The target was a tetratricopeptide repeat-containing protein from Microbulbifer: MTNPIIARLRAQLDQGRDSPLLRFGLGSALFNEKAYGEAAEHLQLCVEQMPDHSAAWKLLGRSQLALGDYDRARKAFTSGLEVARMKGDKQVEREIEVFLRKADKLAGN

The starting binder was a nanobody, numbered here sequentially along its chain: DVQLVESGGGLVQPGGSLRLSCAASESTSIRSYRAWYRQGPGEQRELVAVIAGKGDAAYADSVKGRFTISRDNAKNMVYLLMSNLRPEDTAVYYCNRTSWAPWGQGTQVTVSS

In silico complex, binder last:
């Protein structure tokens, strides 16, 4: 059974409607379905095109954390933290700090 | 990874302008984003501007309206045009993709009367 939101967003992508906002929407939906590998692929493409998208960096890091790739997770969280600080987004900053500490503990740091 | 070399720094008076350059040693992906960081005396390095591969840019509030990041993908160059400079802008400026990638030498900008 395919999630209708995922199916619709994939169809738009297949039609050539590729954008960072579509990638974020698709990555978010895939994350919620626990398809973390595929979520990370779309979120990576999102942040390459919108490097100031702090929420996308956070979700990329969370996807990589769930996959056990703690090195990549810490890198994504660090980028998101820097962007959140640059933009003054205190809520995302605090959330990423929590996830970064979690990633450090899981990596044995 | 790509080596990045910063240049264009110098001594300027308050209100002055400088254009910093960031040269890549190799061809870079057109989709790869770039960033300018700075580190003032006794301070931690901070992100001041980012530019996406397509040219969309974002800035720290402290430099909005005064700094412009741009890129020339055909030349593998990223620039930072700094206008209306203030003493607080005094720093070593670094071009990088991320804070965990190797840092270059940076280029010193000093704003003093």
């Amino acid at each position: 059974m395919t999630n209708p939101i995922i199916a619709r967003l994939r169809a738009q992508l297949d039609q050539g409607r590729d954008s960072p906002l579509l990638r974020f929407g698709l990555g978010s939906a895939l994350f919620n379905e626990k398809a973390y590998g595929e979520a990370a692929e779309h979120l990576q493409l999102c942040v390459e095109q919108m490097p100031d998208h702090s929420a996308a960096w956070k979700l990329l890091g969370r996807s990589q954390l769930a996959l056990g790739d703690y090195d990549r997770a810490r890198k994504a969280f660090t980028s998101g933290l820097e962007v959140a600080r640059m933009k003054g987004d205190k809520q995302v900053e605090r959330e990423i700090e929590v996830f970064l500490r979690k990633a450090d503990k899981l990596a044995g740091n | 990874d790509v080596q990045l070399v910063e240049s264009g720094g110098g001594l300027v008076q308050p209100g002055g302008s400088l254009r910093l350059s960031c040269a890549a040693s190799e061809s870079t992906s057109i989709r790869s984003y770039r960033a300018w960081y700075r580190q003032g005396p006794g301070e931690q390095r901070e992100l001041v501007a980012v530019i996406a591969g397509k040219g969309d840019a974002a800035y720290a509030d402290s430099v909005k309206g005064r700094f412009t990041i741009s890129r020339d993908n055909a030349k593998n160059m990223v620039y930072l045009l700094m206008s209306n400079l203030r003493p607080e802008d005094t720093a070593v400026y670094y071009c990088n993709r991320t804070s965990w990638a190797p840092w270059g030498q940076g280029t010193q900008v000093t704003v003093s009367s």

The site comprised helical stretches of the target around Glu48 and Glu82, the loop residues Pro51 and Asp52, and nearby Trp57. All three of the nanobody's CDR loops reached it, as did framework residues Tyr37 and Leu47. Every structure and binding effect described here was computed, not measured. Each variant was built on, and compared with, the best design so far, called the incumbent.

R31K/S99P changed Arg31 in CDR1, which grazed the target's Glu48, and Ser99 in CDR3, which hydrogen-bonded to the target's Glu82. The pair was predicted to impair binding severely. No reliable pose emerged. Proline lacks serine's hydroxyl and constrains the backbone, a plausible cause, though neither change was tested alone.

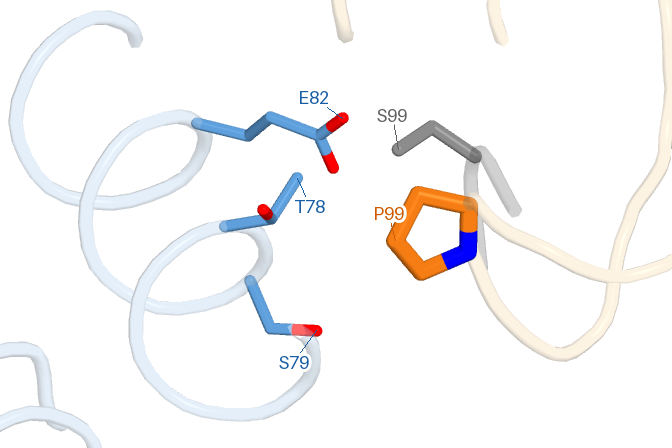
S99P is overlaid on the earlier pose near Thr78, Ser79 and Glu82, with the old side chain gray, the new one orange and target residues blue. Dashes in these pictures mark polar contacts in a single prediction; a bond that most other predictions lack is treated as absent in the text.

S32Y/R97Y replaced Ser32 in CDR1 and Arg97 in CDR3, neither in steady contact with the target. According to the prediction, the binder was no better or worse at holding on. Tyr32 only brushed the target's Glu48 and Tyr97 found no partner, so the rings apparently added little.

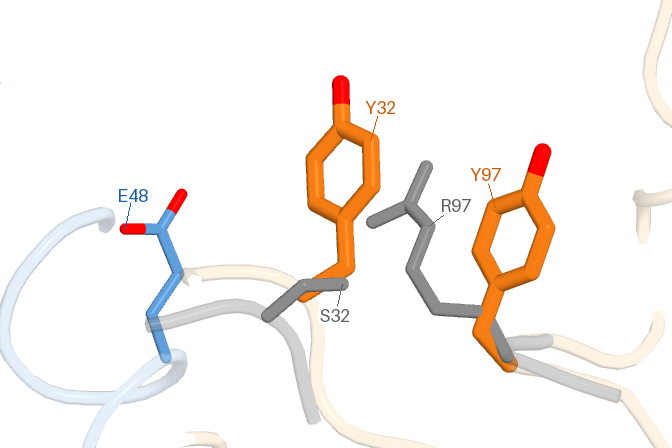
S32Y/R97Y is shown with the target's Glu48.

A52T/G53P altered two CDR2 residues: Ala52, which lay against the target's Gln49 and Pro51, and Gly53, which skimmed its Glu48. By the model's reckoning, this variant was a far weaker binder than the incumbent. It could not be placed with confidence. Either a branched side chain or a stiffened backbone might have spoiled the loop's close approach.

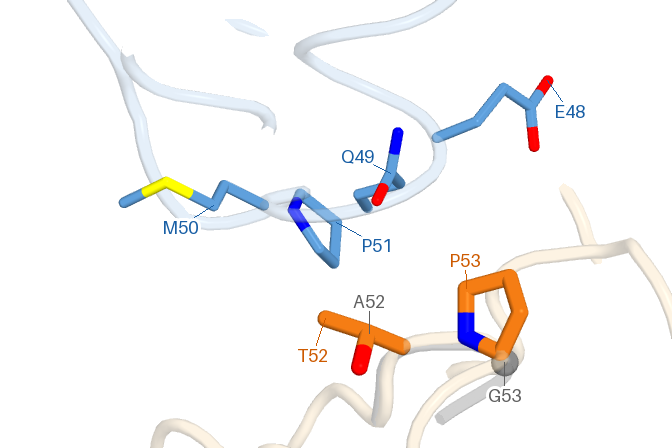
A52T/G53P is overlaid on the earlier pose beside the target's Glu48, Gln49 and Pro51.

A52L/S99Y enlarged the same alanine along with Ser99, the partner of the target's Glu82. Predicted binding fell sharply. Again there was no dependable pose, perhaps because one or both positions lacked room.

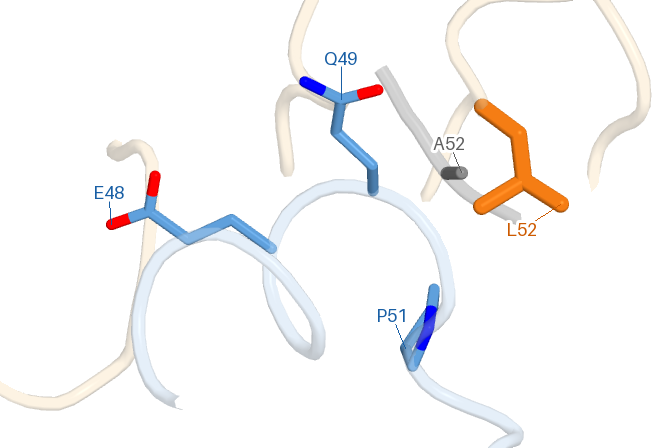
A52L is shown with the target's Glu48, Gln49 and Pro51.

Y33F removed the hydroxyl from Tyr33 in CDR1, whose ring rested on the target's Pro51 and Trp57. The prediction had the binder holding the target better, and the variant became the incumbent. Phe33 kept both contacts. The hydroxyl had made no hydrogen bond to the target, so dropping it may have spared the cost of burying a polar group against a nonpolar patch.

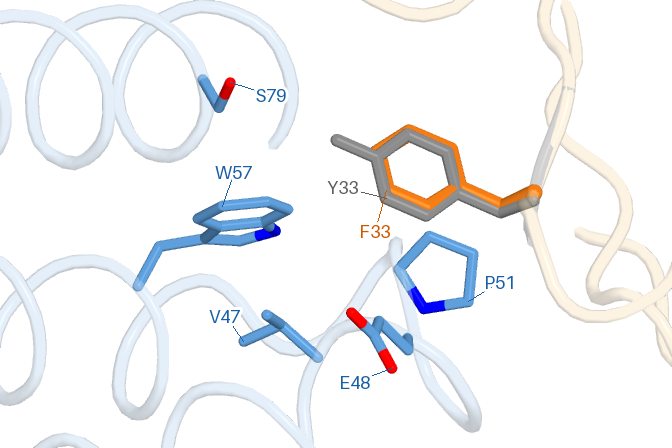
Y33F is shown with the target's Glu48, Pro51 and Trp57.

S32R/T98L changed the unengaged Ser32 and, in CDR3, Thr98, which only just reached the target's Ser79. The model judged this variant stronger than the incumbent, and both changes were carried forward. Arg32 formed a salt bridge with the target's Glu48, while Leu98 packed against its Trp57, Ser79 and Val83 and made a backbone hydrogen bond to Ser79. The binder's Trp100 also gained packing on Trp57 and a hydrogen bond to Ser79. Charge pairing and nonpolar burial could each have contributed.

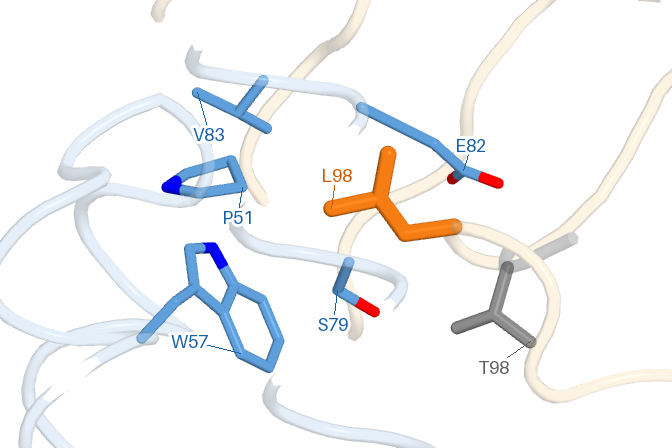
T98L is shown with the target's Trp57, Ser79 and Val83.

I51F enlarged the binder's Ile51, a CDR2 residue that scarcely met the target's Pro51. The change was predicted to impair binding greatly. Phe51 itself remained marginal, but Arg32 lost its salt bridge and Phe33 left the target's Pro51 and Trp57, despite new hydrogen bonds to the target's backbone at Glu48 and Gln49. This position usually faces into a nanobody's fold, so the ring may have displaced the loops from within.

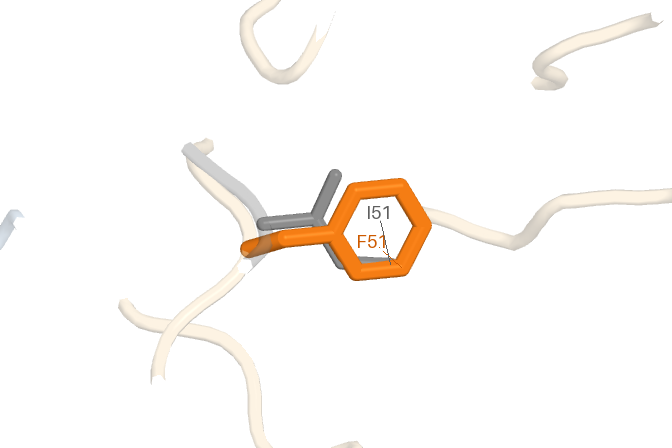
I51F is shown with no target residue close enough to be drawn.

A58L extended Ala58 in CDR2, which sat against the target's Asp52. According to the prediction, the binder became worse at holding the target. Leu58 additionally reached the target's Met86, and backbone hydrogen bonds appeared to its Glu48 and Gln49, but Phe33 came off its Pro51. The added bulk seemed to shift the binder at the expense of more useful packing.

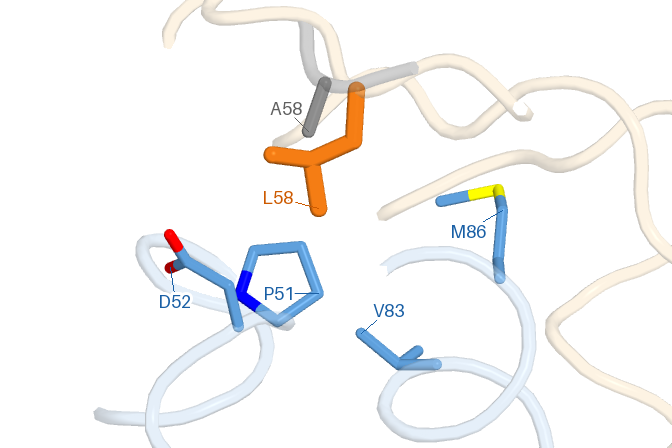
A58L is shown with the target's Pro51, Asp52 and Met86.

R32Y/W100E replaced Arg32, paired with the target's Glu48, and Trp100 in CDR3, which packed on the target's Trp57 and Lys75 and hydrogen-bonded to its Ser79. By the model's reckoning, the variant was far weaker than the incumbent. Neither new residue held a steady contact, and Leu98 lost its backbone hydrogen bond. Tyrosine had earlier been tolerated in place of Ser32, but here it cost a salt bridge just as a large aromatic surface disappeared at position 100.

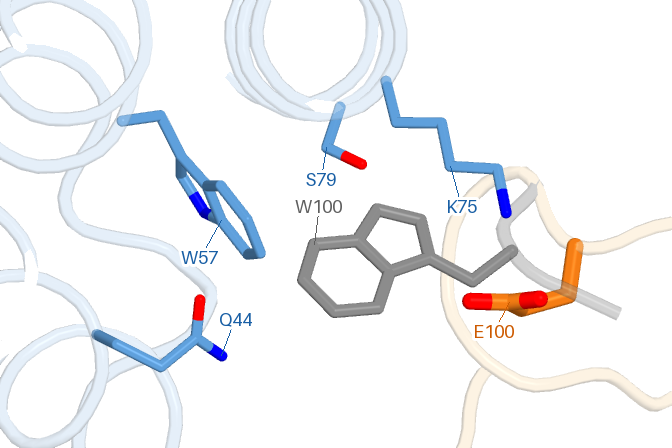
W100E is shown with the target's Trp57, Lys75 and Ser79.

F33L/G53D changed Phe33, by then packed against the target's Glu48, Pro51 and Trp57, and Gly53, at the fringe of Glu48. Predicted binding declined. Leu33 made no lasting contact, Asp53 brought a negative charge close to Glu48, and Leu98 and Trp100 each lost some packing. Repulsion and the missing ring were both possible causes.

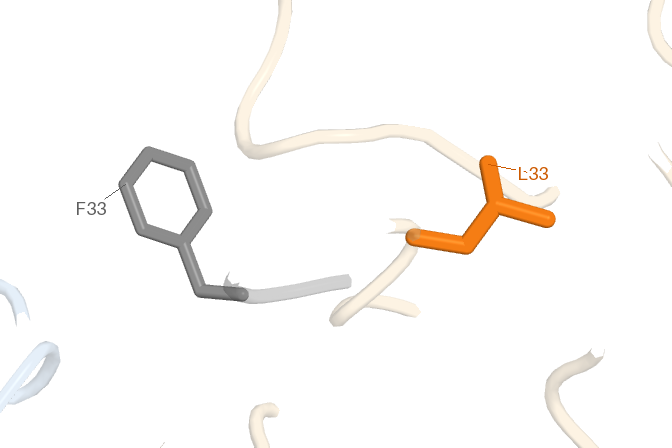
F33L is shown with the old binder overlaid on the new pose and no target residue near enough to draw.

A52K put a long, charged side chain in place of the binder's Ala52, next to the target's Gln49 and Pro51. The prediction made the binder much worse at holding the target. Lys52 retained only the Pro51 contact and formed no salt bridge with the acidic residues nearby, suggesting that it added bulk without a compensating partner.

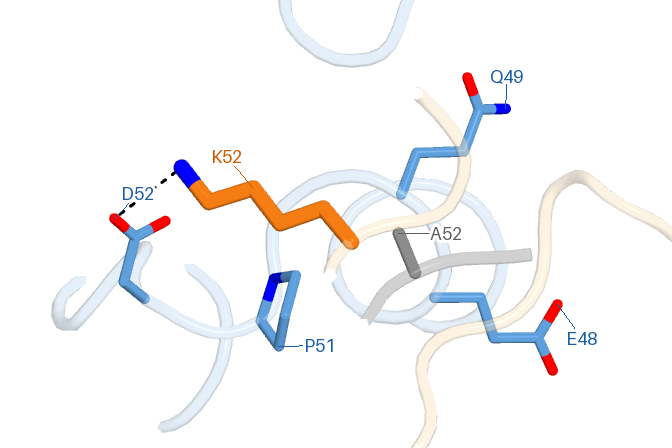
A52K is shown with the target's Glu48, Gln49, Pro51 and Asp52.

F33L/V50I altered Phe33 together with Val50, a CDR2 residue resting on the target's Pro51. The model rated this variant weaker than the incumbent. Leu33 did reach the target's Pro51 and Trp57, and Ile50 added its Met86, but Arg32's salt bridge and Leu98's contact with the target's Val83 were lost. Leucine may have fitted position 33 less well than a ring, although it was never tried alone.

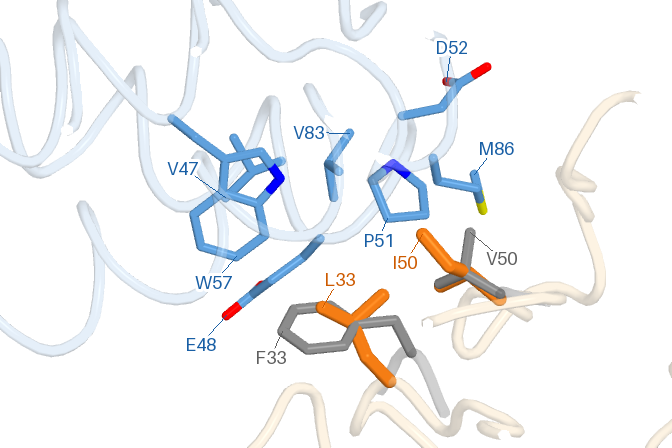
F33L/V50I is shown with the target's Pro51, Trp57 and Met86.

L98I exchanged Leu98, which lay on the target's Trp57, Ser79 and Val83, for its isomer. The change was predicted to impair binding heavily. Ile98 kept its hold on Ser79 and touched the target's Glu82, but missed Trp57 and Val83, while the binder's Trp100 lost its Trp57 contact and Ser79 hydrogen bond. Isoleucine, like the original threonine, branches next to the backbone, a shape that probably suited this patch poorly.

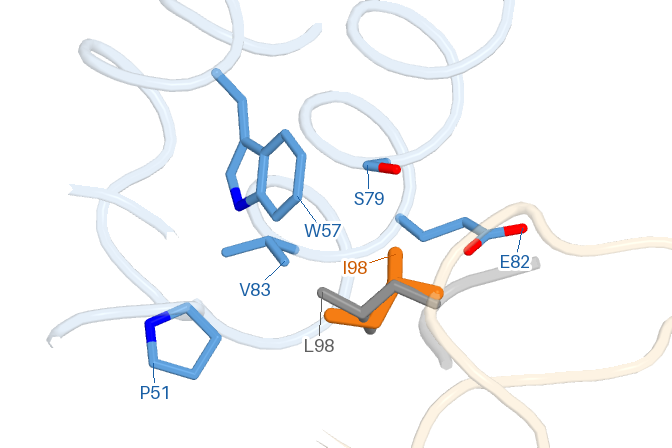
L98I is shown with the target's Trp57, Ser79, Glu82 and Val83.

F33M replaced the ring lying on the target's Glu48, Pro51 and Trp57 with a flexible chain. According to the prediction, the binder held the target about equally well, and Phe33 was retained. Met33 preserved those contacts and added a backbone hydrogen bond to Glu48, though Leu98 lost its packing on the target's Ser79. Nonpolar coverage evidently mattered more than aromaticity.

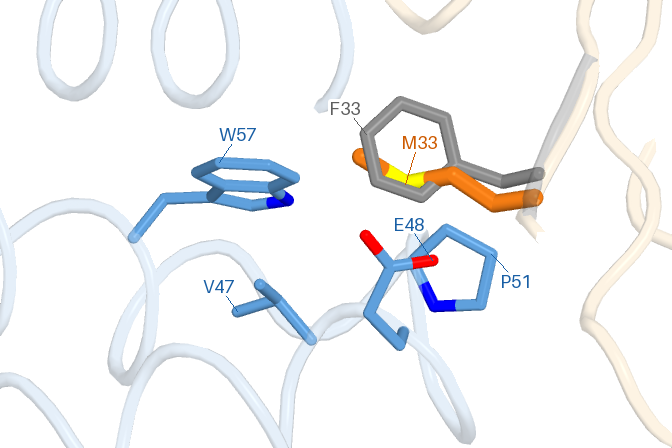
F33M is shown with the target's Glu48, Pro51 and Trp57.

A52I placed a branched nonpolar residue where the binder's Ala52 met the target's Gln49 and Pro51. By the model's reckoning, the variant was much weaker than the incumbent. No credible pose was found. Taken with the threonine, leucine and lysine variants, this pointed to a limit on size, whatever the polarity.

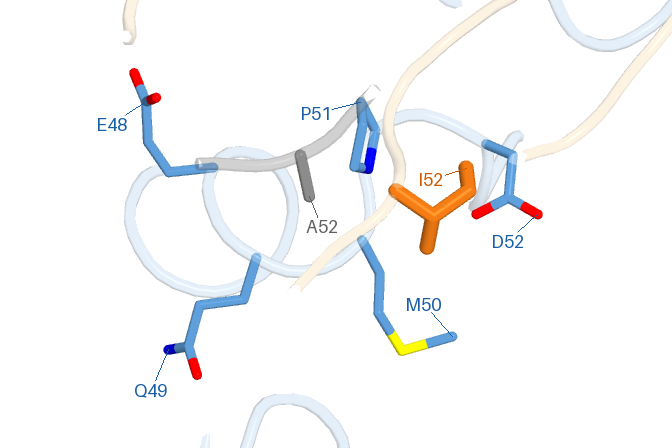
A52I is overlaid on the earlier pose beside the target's Glu48, Gln49 and Pro51.

D56A removed the charge of Asp56 in CDR2, which had no steady target contact. The change was predicted to improve binding and was kept. Ala56 settled against the target's Gln49 and Pro51, the binder's Ala52 moved from Pro51 to Glu48, and framework Ala60 reached the target's Met86. Losing a carboxylate near an acidic surface may have let CDR2 sit closer. The gain came although Arg32 lost its salt bridge, Leu98 lost its backbone hydrogen bond, and the binder's Lys64 approached the like-charged Lys87 of the target.

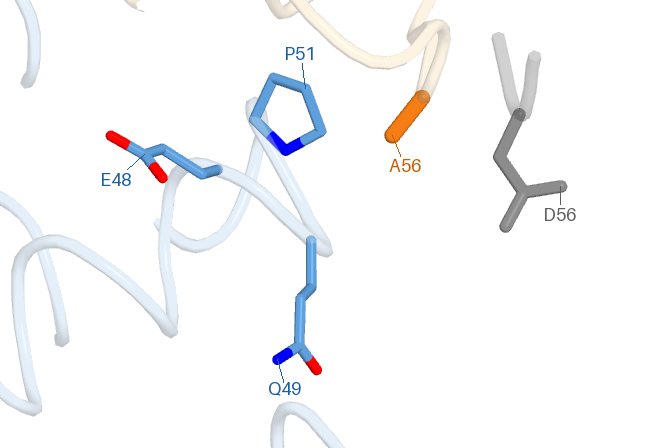
D56A is shown with the target's Glu48, Gln49 and Pro51.

The best design overall carried S32R/Y33F/D56A/T98L and was predicted to bind far better than the start, with a confidently modelled interface: DVQLVESGGGLVQPGGSLRLSCAASESTSIRRFRAWYRQGPGEQRELVAVIAGKGAAAYADSVKGRFTISRDNAKNMVYLLMSNLRPEDTAVYYCNRLSWAPWGQGTQVTVSS

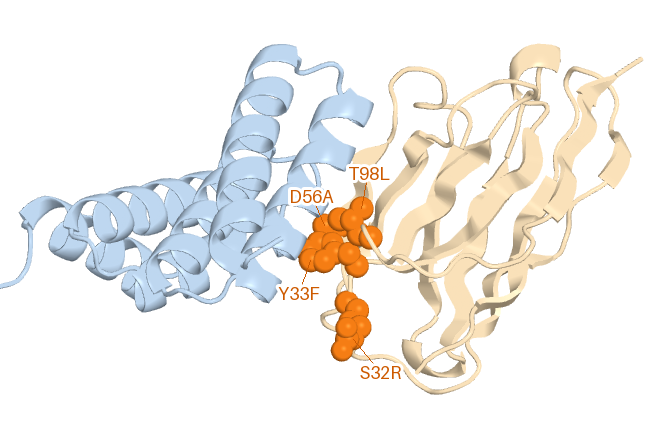
The final complex is shown with the target pale blue, the binder pale orange and the side chains that differ from the start as orange spheres.

The predictions favored nonpolar cover for the target's Pro51 and Trp57, supplied by phenylalanine or methionine at binder position 33 and leucine at 98. Position 56 did better as alanine than as aspartate. The target's Glu48 accepted a CDR1 arginine, ultimately Arg31 rather than Arg32. The binder's Tyr37 and Ser99 hydrogen-bonded to the target's Glu82, and its Leu47 packed on Val83 and Met86, although none of these three binder residues was changed alone.

The predictions disfavored enlarging the binder's Ala52 above all, along with phenylalanine at 51, isoleucine at 98 and, less severely, leucine at 58. Leucine at 33, aspartate or proline at 53, and the replacements of Ser99 and Trp100 also fared poorly, but only in paired changes, so the case against each was less certain.